# Exploring an antibody's interface with a MarR-family regulator

The target is a MarR-family DNA-binding transcriptional regulator from Negativicutes, and the binder is an antibody Fv. Nothing here was measured: all structures and outcomes are computed predictions.

Target: MEKTDTVVHQLYQTTRIITKEINRLLEQYELHSSEWTVIASIKEKGVVSQIVLAEHLNIEPSAISKSLISLEKKGLIQREEGLDKREKRVSLTEKAMGLYPTWEHIVKQHRNQLLQGVSAEKLDDLFLTLKTIFFNAQNITKS

Starting design: VH: EVKLLESGGGLVKPGGSLKLSCTASGISLSSRLLSWVRQIPEKRLEWVASIVNPSIIQYPDSVAGRFTISRDNVRNILYLQMSSLRSEDTALYYCARLDYPDYWGQGTLVTVSS VL: DIVMTQAAFSNPVTLGTSASISCRSTKSTFRFLPWNLIYWYLQKPGQSPQLLIYQNSNRASGVPNRFSSSGSGTDFTLRISRVEAEDVGVYYCAQEEMFQFTFGGGTKLEIK

Binder residues carry HC (heavy chain) or LC (light chain); unprefixed residues belong to the target. Numbering is sequential along each chain.

The light chain makes most of the starting contacts. Its CDR-L1 loop meets the target around E44, K45 and H56, and reaches a helix bearing F127, K131, F134 and F135. CDR-L3 and CDR-H2 also rest on that helix. Each round modifies the parent sequence, the best design so far.

## Round 1: HC L33M + LC P34L

HC L33 grazes L128, while LC P34 has no consistent partner. Would these substitutions hurt binding?

Result: No, likely no real effect. The parent sequence stays.

LC L34 now rests against F127, but an extra contact need not bring an advantage.

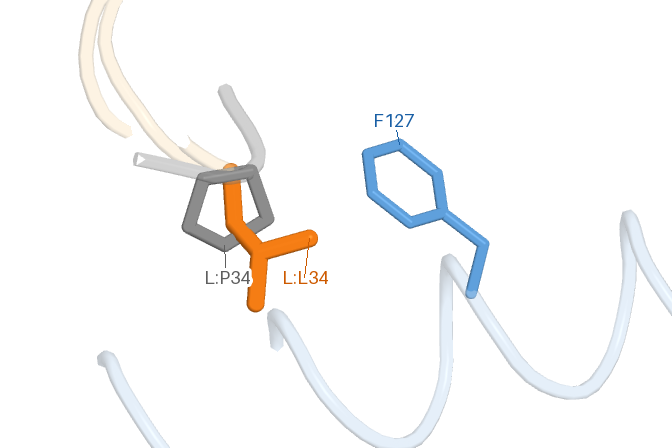
LC P34L beside F127, with the old side chain gray, the new one orange and the target blue. In every panel, a dashed line is a polar contact in that particular model; a bond that most other predictions lack is treated as absent in the text.

## Round 2: LC F30W + LC M98L

LC F30 lies against E44, K45 and H56, and LC M98 against F134 and F135. Does this variant hold on as well?

Result: Yes, and it is predicted to do better. Both substitutions carry forward.

LC W30 adds S41 and a hydrogen bond to H56, which phenylalanine's ring cannot donate. LC L98 adds K131. Either could offset the lost salt bridge between LC R31 and E44.

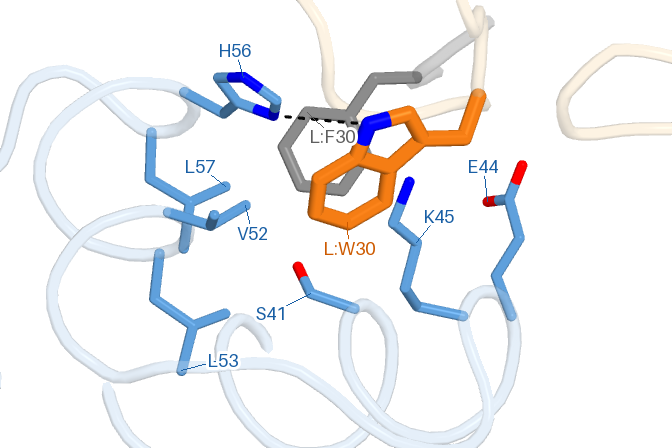
LC F30W among S41, E44, K45 and H56.

## Round 3: HC I56P + LC F32D

HC I56 touches T132 and F135; LC F32 sits against A40, S41 and L57. Does this pair impair binding?

Result: Yes, predicted binding weakens, so neither is kept.

HC P56 retains both partners, but LC D32 only skims S41 and L57. Its negative charge may be unwelcome near E44.

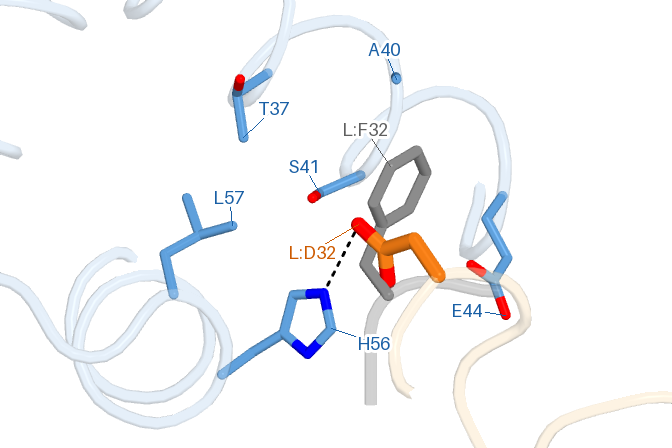
LC F32D near A40, S41, E44 and L57.

## Round 4: LC S28F + LC F32Y

LC S28 hydrogen-bonds to K45, and LC F32 covers A40, S41 and L57. Would these aromatic replacements weaken the hold?

Result: No, little change is expected. The parent sequence stands.

LC F28 leans on E44 and K45, perhaps compensating as LC Y32 leaves the old patch.

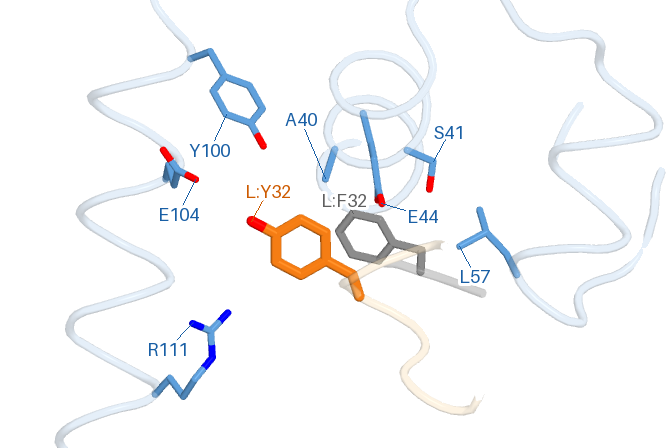
LC F32Y with A40, S41, E44, L57, E104 and R111.

## Round 5: LC T29V + LC R31L + LC L98Q

LC T29 brushes E44. LC R31 hydrogen-bonds to target Y100 and, through its backbone, E44. LC L98 contacts K131, F134 and F135. Is the grip as good after substitution?

Result: Yes, the modelled grip improves. This becomes the parent sequence.

LC L31 keeps the E44 bond, while the backbones of LC V29 and LC F32 gain bonds to K45 and E44, respectively. LC Q98 hydrogen-bonds to Q138, although LC W30 loses its bond to H56. A better-seated loop, the new amide, or both may explain the gain.

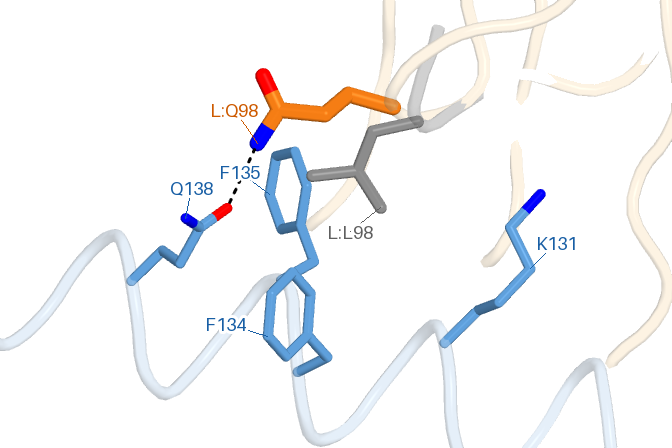
LC L98Q beside K131, F134, F135 and Q138.

## Round 6: LC F32P + LC F99L

LC F32 now contacts T37 and A40, with backbone bonds to E44 and H56. LC F99 spans L128, K131 and F135. Does replacing both rings impair binding?

Result: Yes, predicted binding falls sharply. Both are discarded.

LC P32 loses steady contact, and LC L99 merely grazes K131. Proline lacks a backbone NH to donate, and leucine offers less surface, so both plausibly contribute.

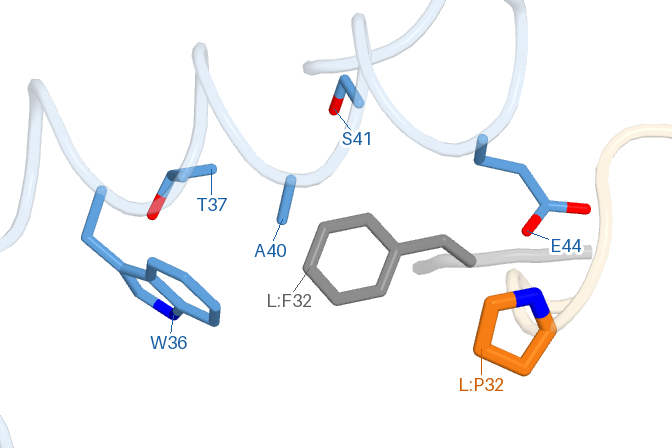
LC F32P near T37, A40 and E44.

## Round 7: LC S28D + LC Q98S + LC F99Y

LC S28 bonds to K45, LC Q98 meets F135 and Q138, and LC F99 covers L128, K131 and F135. Would these substitutions hurt?

Result: Yes, they are predicted to hurt, and none is kept.

LC D28 forms a salt bridge with K45 and LC Y99 hydrogen-bonds to T132, but the Q138 bond disappears. The new polar contacts may not repay the cost of shedding water.

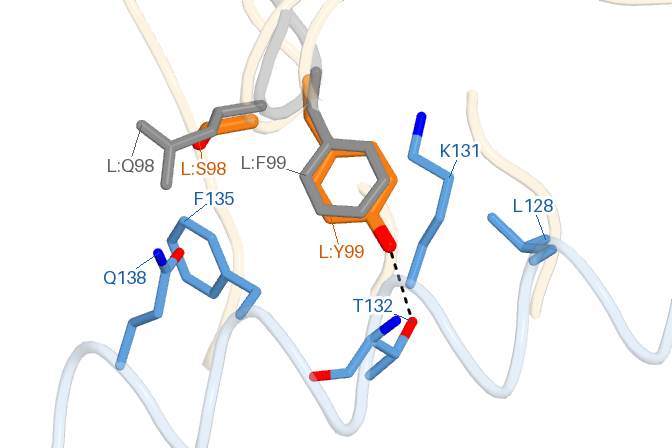
LC F99Y and LC Q98S along L128, K131, T132, F135 and Q138.

## Round 8: HC I56M + LC Y54L + LC F99Y

HC I56 and LC F99 share F135, while framework residue LC Y54 lightly touches D124. Does this variant hold on equally well?

Result: No, its computed hold is much weaker. The parent sequence remains.

HC M56 keeps its partners, but LC L54 loses contact. LC Y99 again bonds to T132, this time giving up F135. Tyrosine's hydroxyl may suit this spot poorly, though neither round isolates it.

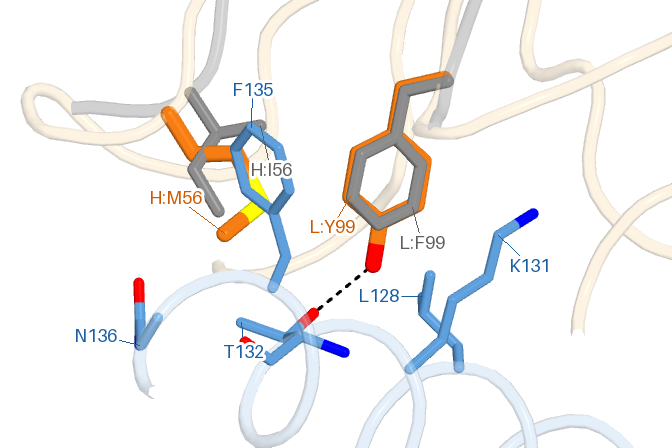
LC F99Y and HC I56M around L128, K131, T132 and F135.

## Round 9: HC Q58V + LC S28Q + LC E96G

HC Q58 skims F135, LC S28 bonds to K45, and LC E96 forms a salt bridge with K131. Does this combination impair binding?

Result: Yes, severely in the prediction. It is dropped.

LC Q28 preserves the K45 bond, while HC V58 and LC G96 have no steady partners. Losing the charge pairing with K131 is the likeliest cause.

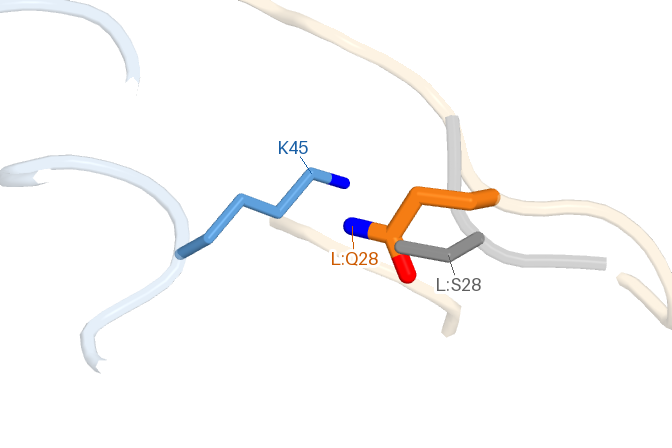
LC S28Q beside K45.

## Round 10: LC Q98I + LC F99E

LC Q98 and LC F99 together cover L128, K131, F135 and Q138. Would changing both make the binder stick less well?

Result: Yes, a large loss is predicted. Neither carries forward.

The binder cannot be placed reliably, so contacts offer no explanation. Possibly glutamate is a poor replacement for a ring between hydrophobic side chains, even near K131.

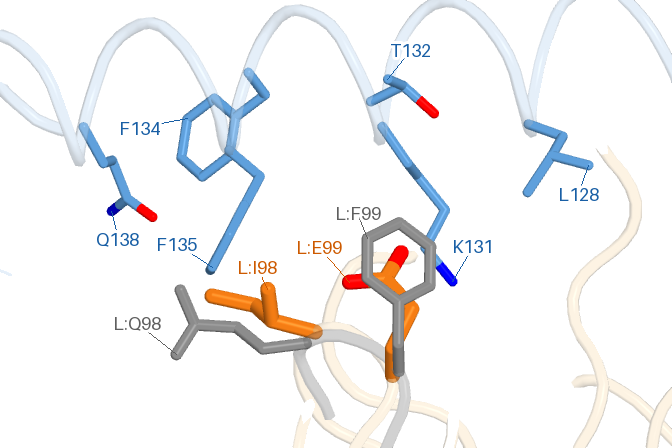
LC F99E and LC Q98I with L128, K131, F135 and Q138.

## Round 11: HC I56D + LC L37I

HC I56 rests on T132 and F135, and LC L37 on F127. Does this variant keep its hold?

Result: No, it is expected to hold far less well, and is set aside.

LC I37 still meets F127, while HC D56 loses T132. Placing a charge against F135's ring may be the larger problem.

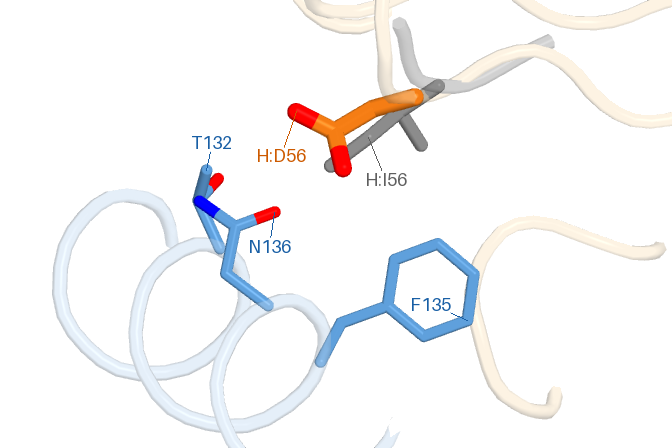
HC I56D near T132, F135 and N136.

## Round 12: HC I56V + LC W30F + LC L33S

HC I56 contacts T132 and F135. LC W30 spreads across S41, K45, V48, V52 and H56, while LC L33 brushes T37, H56 and L57. Does shrinking all three impair binding?

Result: Yes, modelled binding declines. The parent sequence is unchanged.

HC V56 loses T132, LC F30 retains only K45 and H56, and the loop's hydrogen bonds to K45 vanish. Smaller side chains may support the interface less well.

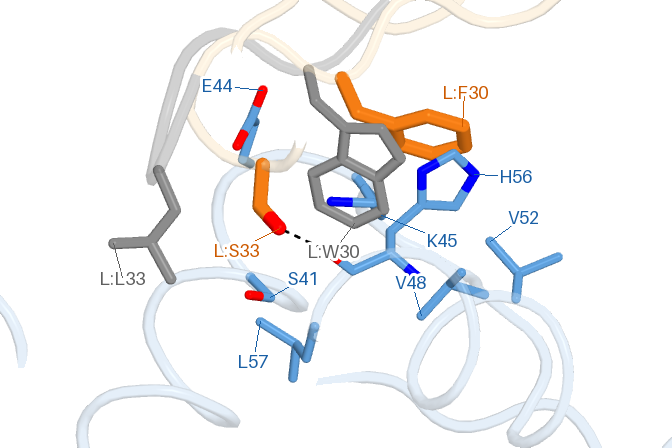
LC W30F and LC L33S among S41, K45, V48, V52 and H56.

## Round 13: LC Y54D + LC F99R

LC Y54 grazes D124; LC F99 lies across L128, K131 and F135. Would charges here hurt binding?

Result: Yes, they are predicted to hurt greatly. Both are dropped.

No dependable binding arrangement emerges. Repulsion is a plausible guess, with aspartate introduced near D124 and arginine near K131.

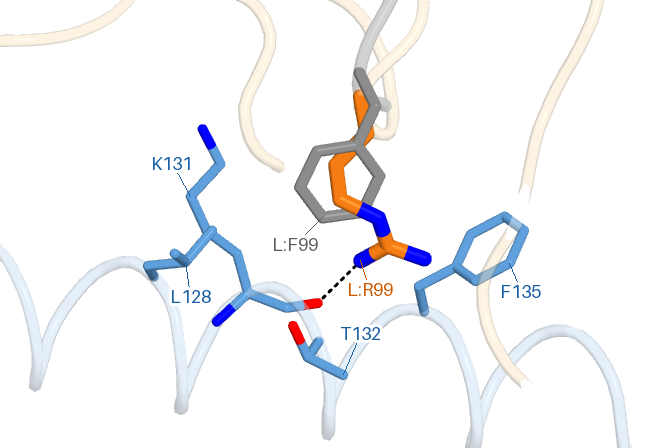
LC F99R with L128, K131, T132 and F135.

## Round 14: HC Y100R + LC F32W

HC Y100 just reaches D124. LC F32 rests on T37 and A40, its backbone bonding to E44 and H56. Does this variant hold on as before?

Result: Yes, about as well in the prediction. The parent sequence stays.

HC R100 forms a salt bridge with D124, and LC W32 adds W36 but loses the H56 bond. The larger ring appears tolerated.

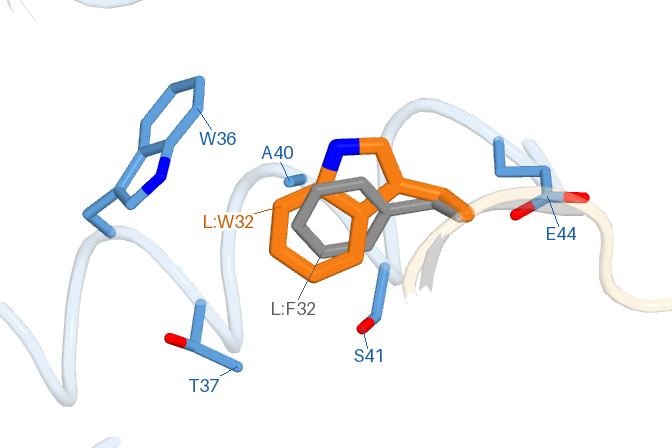
LC F32W beside W36, T37, A40 and E44.

## Round 15: HC Y100P + LC W35I

HC Y100 skims D124, and LC W35 contacts F134 and Q138. Does replacing these aromatics impair binding?

Result: No, predicted binding improves. Both substitutions are kept.

HC P100 settles against D124, and LC I35 retains F134. Elsewhere, HC R32 forms a salt bridge with D125, HC D99 meets L128, and LC Y54 hydrogen-bonds to D124. Less bulk at either position may let the antibody sit closer.

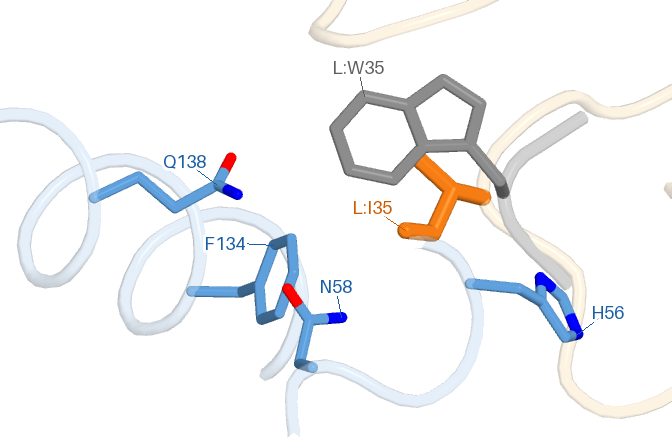
LC W35I near H56, N58, F134 and Q138.

## The resulting design

The best design comes from round 15 and is predicted to bind far better than the start. It carries HC Y100P + LC T29V + LC F30W + LC R31L + LC W35I + LC M98Q.

Final sequence: VH: EVKLLESGGGLVKPGGSLKLSCTASGISLSSRLLSWVRQIPEKRLEWVASIVNPSIIQYPDSVAGRFTISRDNVRNILYLQMSSLRSEDTALYYCARLDPPDYWGQGTLVTVSS VL: DIVMTQAAFSNPVTLGTSASISCRSTKSVWLFLPINLIYWYLQKPGQSPQLLIYQNSNRASGVPNRFSSSGSGTDFTLRISRVEAEDVGVYYCAQEEQFQFTFGGGTKLEIK

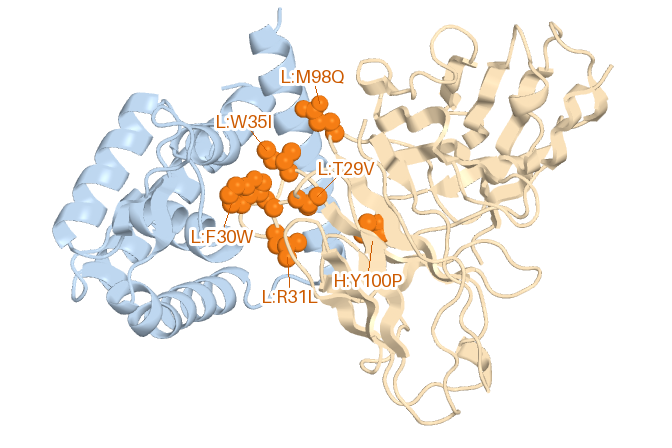
The final complex, with the target pale blue, the binder pale orange and substituted side chains as orange spheres.

## What this target wants

Substitutions always came in groups, so individual preferences are inferred.

Around T37 to H56, the predictions favor tryptophan at LC 30, an aromatic ring at LC 32, and a CDR-L1 backbone free to hydrogen-bond with E44 and K45.

Along D124 to Q138, they favor hydrophobic packing from LC F99, HC I56, LC I35 and LC L37. Polar partners complete this surface: LC E96 for K131, LC Q98 for Q138, HC R32 for D125 and LC Y54 for D124. Compact residues at HC 100 and LC 35 do well together.

The predictions favor leaving LC F99 and HC I56 alone, since every combination replacing either fared worse, even with similar side chains. They also argue against charges at those positions, aspartate or proline at LC 32, and removing the acidic partner of K131.